# Side-chain swaps in a minibinder for a PemK/MazF family toxin

The target is a type II toxin-antitoxin system PemK/MazF family toxin from Bacilli, possibly a single domain of it: MATKKIGYQELEQGDIIFVSLNPTKGHEQRGHCPCIVLTKKMSYLNYMYGVAPITSKSKRFPLHIPLPEHLTTKGEVLLEHHRMIDLETREFSFVEKAPQELMEECSAKIKLLY

The starting binder is a 79-residue miniprotein: MSIKELIKKIAETGDEKYVIELAEEVRKKSPDPREKKALFISIAEENPEGWGVNENGEPVPLPEILKKLQKKHPKFFSQ

Backbone model:
Amino acid sequence: MATKKIGYQELEQGDIIFVSLNPTKGHEQRGHCPCIVLTKKMSYLNYMYGVAPITSKSKRFPLHIPLPEHLTTKGEVLLEHHRMIDLETREFSFVEKAPQELMEECSAKIKLLY
Amino acid sequence: MSIKELIKKIAETGDEKYVIELAEEVRKKSPDPREKKALFISIAEENPEGWGVNENGEPVPLPEILKKLQKKHPKFFSQ
Repeated sequence: MATKKIGYQELEQGDIIFVSLNPTKGHEQRGHCPCIVLTKKMSYLNYMYGVAPITSKSKRFPLHIPLPEHLTTKGEVLLEHHRMIDLETREFSFVEKAPQELMEECSAKIKLLY
Repeated sequence: MSIKELIKKIAETGDEKYVIELAEEVRKKSPDPREKKALFISIAEENPEGWGVNENGEPVPLPEILKKLQKKHPKFFSQ
């Protein structure tokens, strides 16, 4: 696996990461989960990032956005599960960057939740 | 189109235009984005076989799904 350690301040919109999500609600997930960074850098809250989990299970739901087949990460982005997390305090590793076309689709559809 | 009818169209077609319309109708019932997000999570979760058809290509039993959604989120189904 071609992962590397980077500082949270180097993360950009579209980066796919493995990150530990605290099980404050439900305990089906342990350890690191694949997530995609949805938000652009913030100059004064540079440790907070909006992320969405990626699952390998397809439900063909329109808010679940399939990853392009050329990525090493496989599955669908679960936009309805997006959340803001503090990446200064969490263990994570960088995997790869998703293409801008995917990020444009995610951004357009995430607005439906608001 | 009603929220129930829009959920049926999403299940039948998978067409994102019905998700867009659903989001607008949901906002009319509640301005709280937390309630909208909870509804969309429930919609995605109540169909364990996937939207539209199951793994055998058969239609999902939508009336049962709608009944569960109405119980969990009655505000969005009252008319």

The site combines a target loop running from Lys59 to Leu63, another from Glu80 to His82, and the C-terminal stretch containing Lys109, Leu112, Leu113 and Tyr114. It offers hydrophobic side chains bordered by polar groups. The binder meets it mainly with its second and third helices and the loop that follows.

All structures and binding effects here are computed, so however plausible, they remain unmeasured predictions. Each round is compared with the parent, meaning the best design up to that point.

## Round 1: Position 23

Proline in place of the binder's Ala23 is predicted to impair binding severely. Ala23 lies in the second helix, against the target's Leu112, and the variant has no reliable bound arrangement. Proline lacks the amide hydrogen needed for helical hydrogen bonding, so it probably distorts this helix. The swap is dropped.

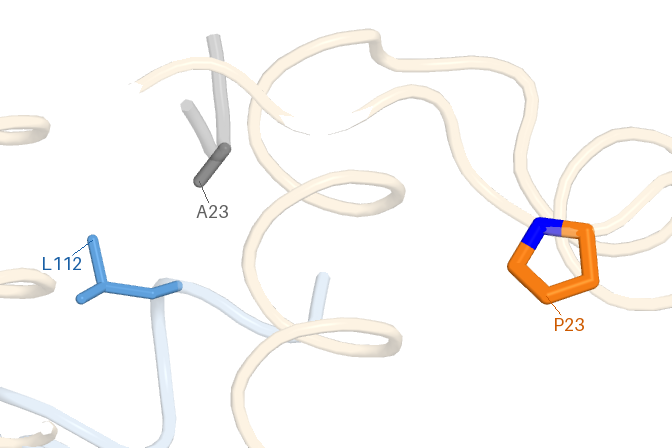
Proline in place of Ala23 near Leu112, with the variant overlaid on the parent's pose, the old side chain gray, the new one orange and target residues blue. Dashes in these pictures mark polar contacts in a single prediction; the text goes by what most predictions agree on, which may be fewer bonds.

## Round 2: Positions 37 and 50

With serine in place of Lys37 and tyrosine in place of Gly50, the modelled interaction gets weaker. In the parent, Lys37 on the third helix lies against the target's His82 and hydrogen bonds to its backbone, while Gly50, in a loop, only grazes the target's Lys59 and Arg60.

The variant cannot be placed with confidence. Serine may be too short, or tyrosine too bulky, but their effects cannot be separated. Neither is kept.

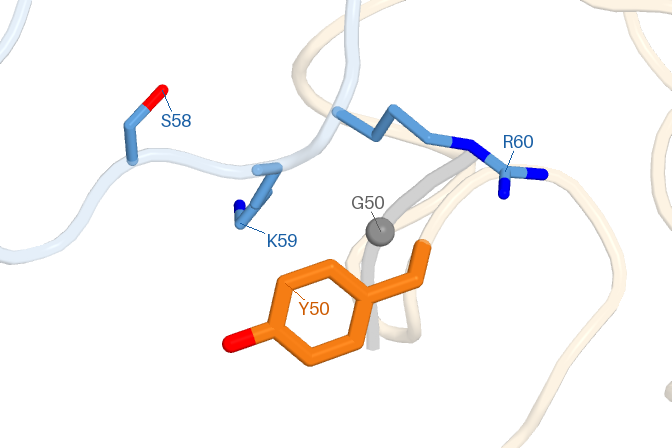
Tyrosine in place of Gly50, with the target's Ser58, Lys59 and Arg60.

## Round 3: Position 37

Methionine in place of Lys37 makes the modelled interaction much weaker. Methionine has a similar reach, but cannot donate the hydrogen bond that lysine makes to the target's His82 backbone. No dependable pose emerges, which suggests that length alone is insufficient here and a polar tip matters. The parent stays.

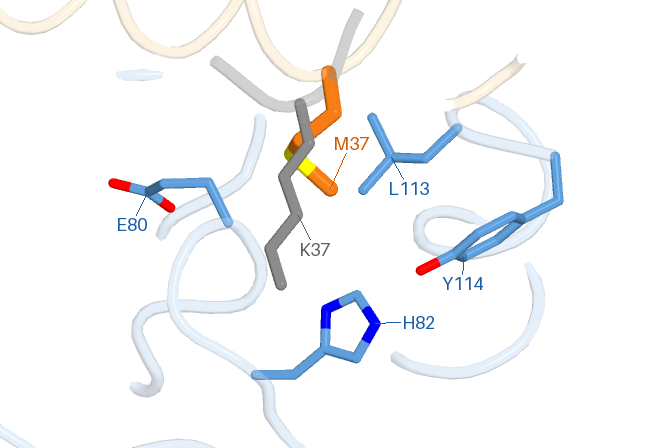
Methionine in place of Lys37, with the target's Glu80, His82, Leu113 and Tyr114.

## Round 4: Position 44

Phenylalanine in place of Ala44 is predicted to impair binding. This third-helix alanine nestles against the target's Phe61 and Glu80, and its backbone hydrogen bonds to the target's Lys59. An aromatic neighbor could suit Phe61 chemically, but the helix may sit too close to admit a ring. The variant's pose is uncertain, and alanine remains.

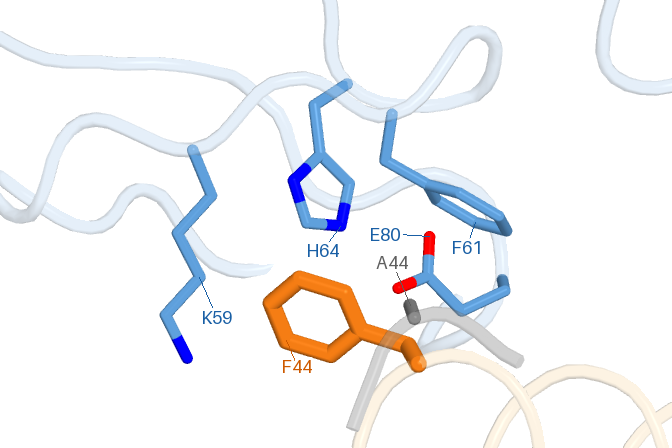
Phenylalanine in place of Ala44, with the target's Lys59, Phe61, His64 and Glu80.

## Round 5: Positions 20 and 44

The modelled interaction gets weaker with tyrosine in place of Ile20 and methionine in place of Ala44. Ile20, on the second helix, normally touches the target's Leu112, while Ala44 meets Phe61 and Glu80. Both replacements are larger, and either could crowd its contact. With no trustworthy pose to tell them apart, the cause stays open, and both are discarded.

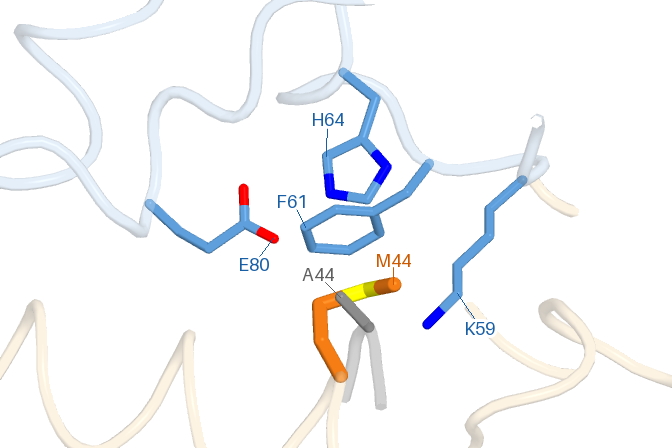
Methionine in place of Ala44, with the target's Lys59, Phe61, His64 and Glu80.

## Round 6: Position 40

Histidine in place of Phe40 is expected to impair binding. From the third helix, Phe40 bridges the target's Leu63 and Leu113. Histidine keeps a ring, but a smaller, more polar one that is costlier to bury against leucines. That is a plausible explanation, though the variant has no settled pose to confirm it. Phe40 stays.

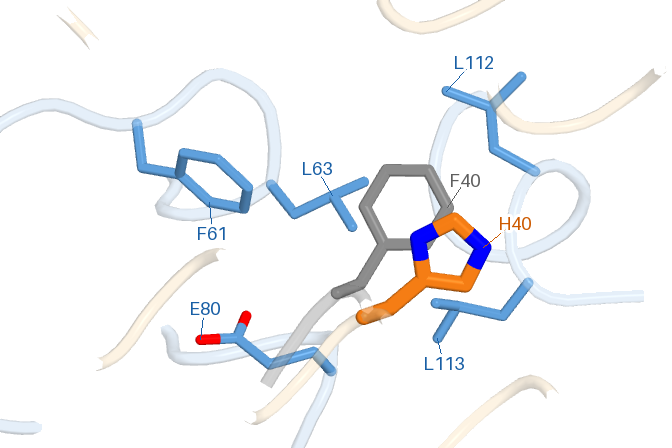
Histidine in place of Phe40, with the target's Phe61, Leu63, Glu80, Leu112 and Leu113.

## Round 7: Positions 23 and 29

Aspartate in place of Ala23, together with serine in place of Lys29, is predicted to impair binding greatly. Both are in the second helix, where Ala23 touches the target's Leu112 and Lys29 has no lasting contact with the target.

A carboxylate pressed against leucine is the natural suspect. However, the variant's placement is unreliable, and losing Lys29 could affect the binder's own fold. The pair is dropped.

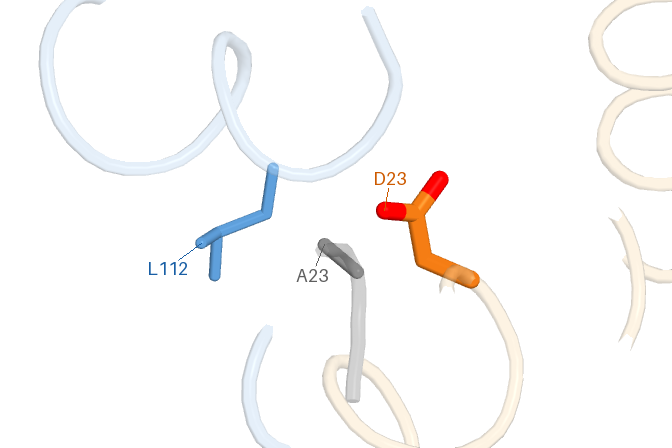
Aspartate in place of Ala23, beside the target's Leu112.

## Round 8: Position 51

Leucine in place of Trp51 weakens the modelled interaction. This loop tryptophan rests on the target's Phe61, while its backbone hydrogen bonds to the target's Lys59 backbone and to Arg60. Leucine could make those bonds in principle, yet no convincing complex forms. The broad indole ring may both cover Phe61 and hold the loop in position, and it is retained.

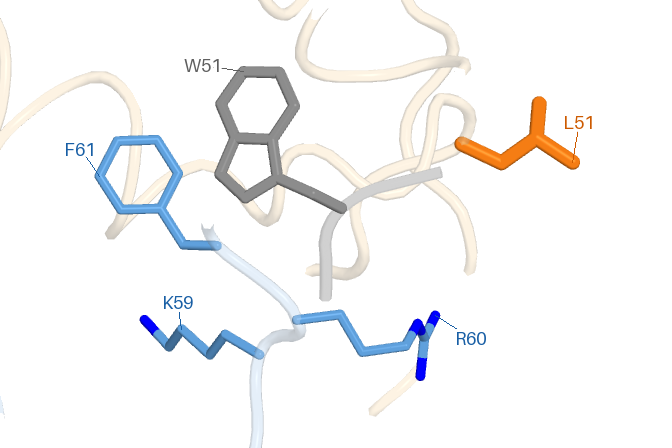
Leucine in place of Trp51, overlaid on the parent's pose, with the target's Lys59, Arg60 and Phe61.

## Round 9: Position 33

With tyrosine in place of Pro33, the modelled interaction gets weaker. Pro33 sits at the start of the third helix, against the target's Tyr114. Proline often suits the first turn of a helix, and its ring packs well on aromatics, so the swap may sacrifice both rigidity and fit. The variant's binding mode is unresolved, and the parent stands.

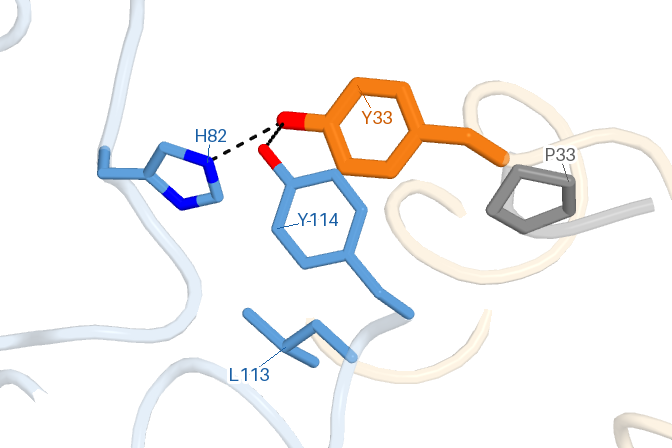
Tyrosine in place of Pro33, with the target's His82, Leu113 and Tyr114.

## Round 10: Positions 23 and 33

Leucine in place of Ala23 and alanine in place of Pro33 are together predicted to impair binding. The original residues touch the target's Leu112 and Tyr114, respectively, and the variant finds no dependable position. Leucine may be too large, or the missing proline may be responsible. Both positions have already proved sensitive, so neither swap can be singled out, and neither is kept.

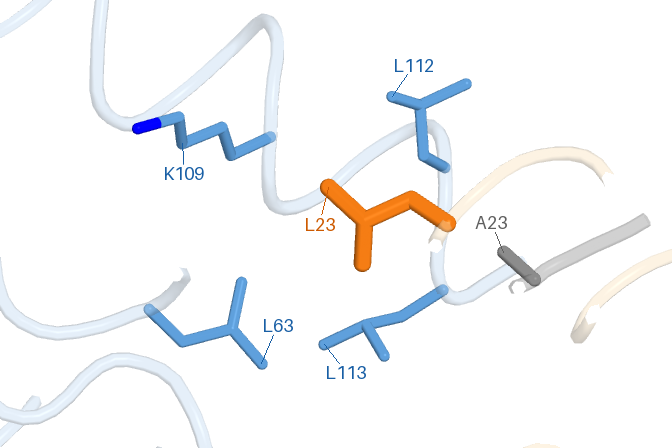
Leucine in place of Ala23, with the target's Leu63, Lys109, Leu112 and Leu113.

## Round 11: Position 43

The modelled interaction gets far weaker with tryptophan in place of Ile43. This third-helix isoleucine joins the binder's Ala44 and Trp51 around the target's Phe61. The variant has no credible pose, perhaps because another indole overfills a cluster that is already snug. Isoleucine stays.

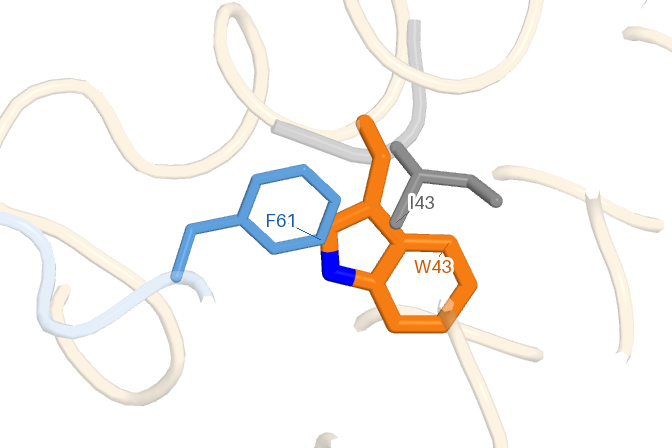
Tryptophan in place of Ile43, overlaid on the parent's pose, beside the target's Phe61.

## Round 12: Position 37

Glutamine in place of Lys37 is predicted to improve binding. Lysine hydrogen bonds to the target's His82 backbone, whereas glutamine reaches the backbone of Glu80 as well. Its amide can both donate and accept hydrogen bonds, which seems well suited to this loop and fits the poor result with methionine.

Other contacts shift too. The binder's Arg27 gains a hydrogen bond to the target's Lys111 backbone and leans on Tyr114. The binder's Lys36 moves its hydrogen bond from the backbone of Leu112 to that of Tyr114, and loses contact with Leu113. This variant becomes the parent.

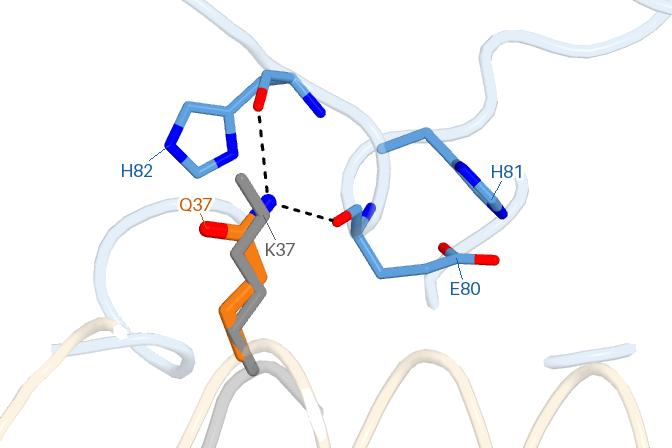
Glutamine in place of Lys37, with the target's Glu80, His81 and His82.

## Round 13: Positions 44 and 45

With leucine in place of Ala44 and isoleucine in place of Glu45, the modelled interaction gets much weaker. In the parent, Ala44 fits against the target's Phe61 and Glu80, and its helix neighbor Glu45 hydrogen bonds to the target's His81. The swaps add bulk and remove a hydrogen-bonding group at once. Either could explain why no reliable pose remains, and both are dropped.

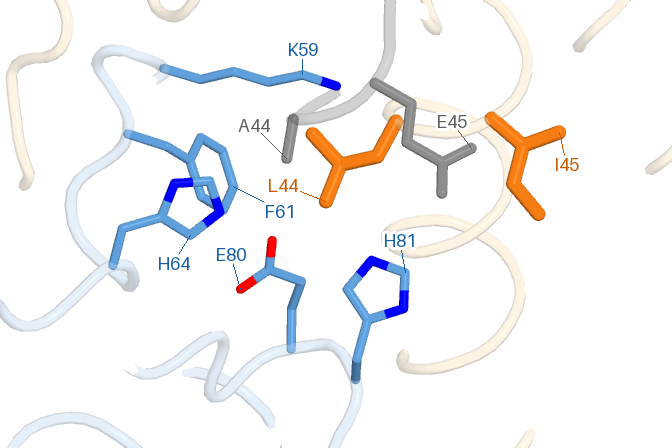
Leucine in place of Ala44 and isoleucine in place of Glu45, with the target's Lys59, Phe61, His64, Glu80 and His81.

## Round 14: Position 45

Aspartate in place of Glu45 strengthens the modelled interaction. The hydrogen bond to the target's His81 survives, although the carboxylate now lies near the like-charged Glu80, and the binder's Lys36 stops packing against the target's Tyr114.

These contacts do not account for the gain. One possibility is that the shorter side chain gives up less freedom when it engages His81. Asp45 is carried forward alongside Gln37.

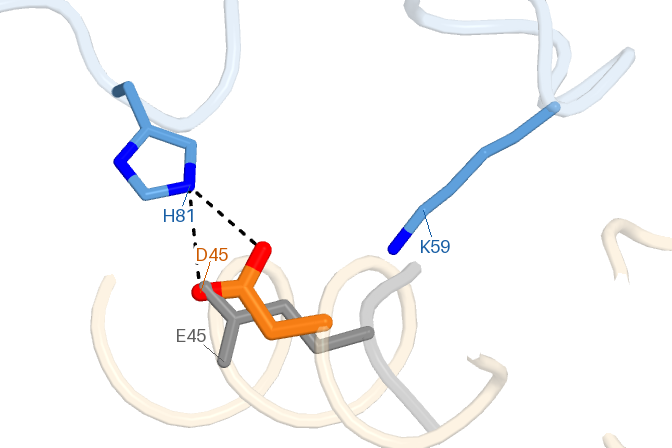
Aspartate in place of Glu45, with the target's Lys59 and His81.

## Round 15: Position 33

Glutamate in place of Pro33 is predicted to impair binding. It still touches the target's Tyr114, but its surroundings change. The binder's Arg27 gains a hydrogen bond to the Leu112 backbone, and Gln37 settles against His82. Meanwhile, the binder's Ala23 leaves Leu112, Phe40 leaves Leu63, and Lys36 loses its bond to the Tyr114 backbone.

As with tyrosine here, removing proline may alter how the helix sits, so its value seems to extend beyond its own contact. Pro33 stays.

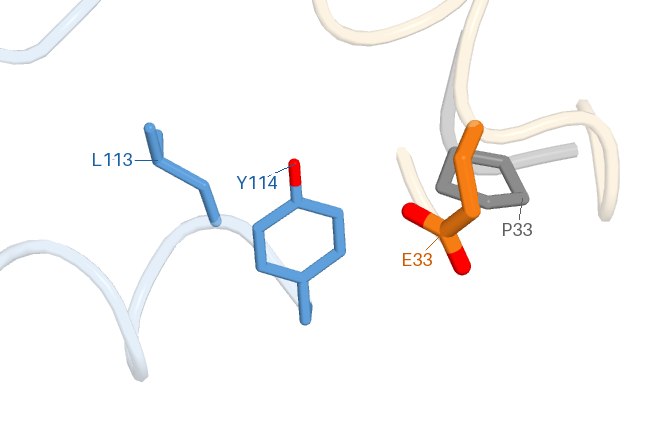
Glutamate in place of Pro33, with the target's Leu113 and Tyr114.

## Round 16: Positions 19 and 41

The modelled interaction gets stronger with isoleucine in place of Val19 and lysine in place of Ile41. On the second helix, Ile19 keeps valine's contacts with the target's Pro62 and Leu63 and extends to Phe61. On the third, Lys41 lies along the target's Glu80 and His81, as isoleucine does in the parent. The binder's Ile10 and Glu16 also pick up packing against Pro62 and Lys109, respectively.

The extra carbon at position 19 may fill a gap, and a positive charge could suit Glu80, although no salt bridge appears. The credit cannot be divided, and both swaps enter the parent.

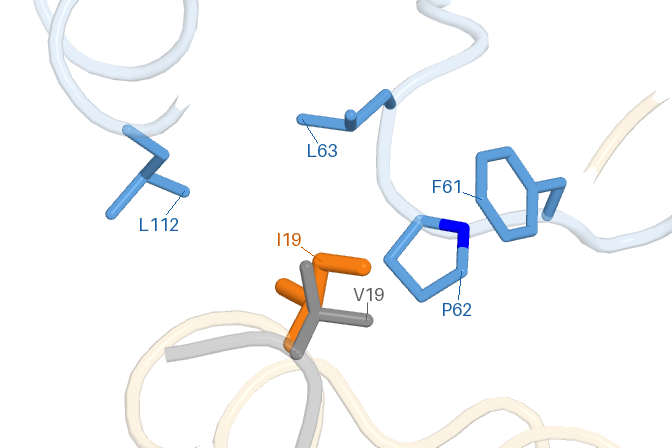
Isoleucine in place of Val19, with the target's Phe61, Pro62, Leu63 and Leu112.

## Round 17: Position 44

Tryptophan in place of Ala44 is predicted to impair binding sharply. The ring touches the target's Lys59, Phe61 and His64, but alanine's contact with Glu80 and its backbone hydrogen bond to Lys59 disappear. The binder's Trp51 also loses its backbone bond to Lys59, Glu16 stops packing on Lys109, and Asp45 no longer lies near Glu80.

The bulk appears to pry the surfaces apart, consistent with every larger residue tried here. The swap is discarded.

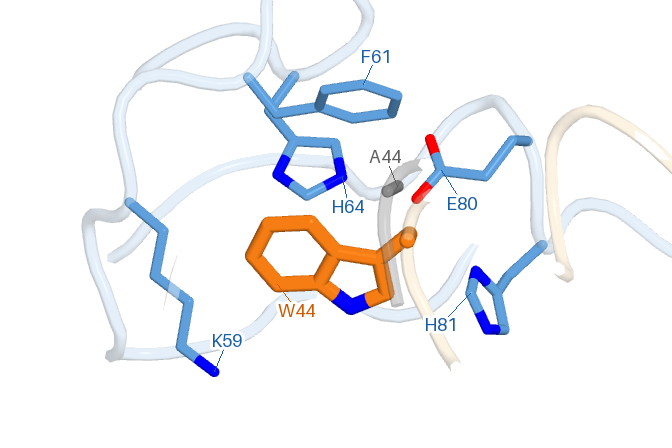
Tryptophan in place of Ala44, with the target's Lys59, Phe61, His64, Glu80 and His81.

## The final design

The best design comes from round 16 and carries Ile19, Gln37, Lys41 and Asp45. Its modelled interaction is far stronger than the starting binder's, and its interface is predicted with confidence.

Final sequence: MSIKELIKKIAETGDEKYIIELAEEVRKKSPDPREKQALFKSIADENPEGWGVNENGEPVPLPEILKKLQKKHPKFFSQ

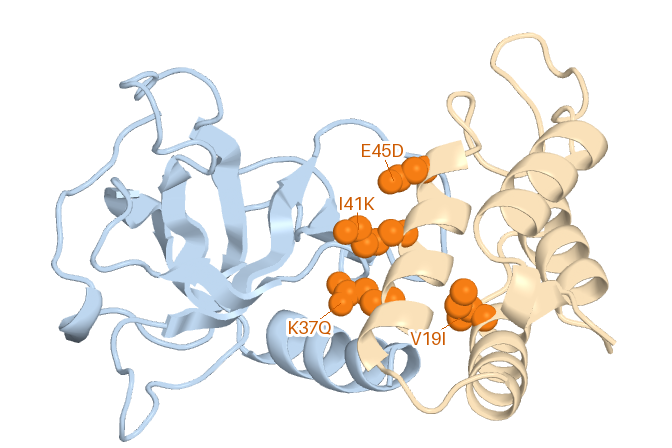
The whole final complex, with the target pale blue, the binder pale orange and side chains that differ from the start as orange spheres.

## What this target wants

The predictions favor closely fitted hydrophobic cover over the target's Phe61, Pro62, Leu63, Leu112 and Leu113. On the binder, that means aromatics at Phe40 and Trp51, medium aliphatic side chains at Ile19, Ile20 and Ile43, and small ones at Ala23 and Ala44. The evidence for smallness is clearest at position 44. Pro33 is preferred opposite the target's Tyr114.

Along the target's Glu80 to His82 loop, the models favor polar partners: an amide at binder position 37 and a short carboxylate at 45. Lysine fits at 41, though it is tested only together with Ile19. At the edges, the binder's Glu16 forms a salt bridge with Lys109, while Arg27 and Lys36 bond to the target's C-terminal backbone.

The predictions argue against bulky rings at positions 43 and 44, proline at 23, a polar ring at 40 and a nonpolar tip at 37. They also discourage replacing Pro33 or shrinking Trp51. Added contact seems useful only when the existing packing and backbone hydrogen bonds survive it.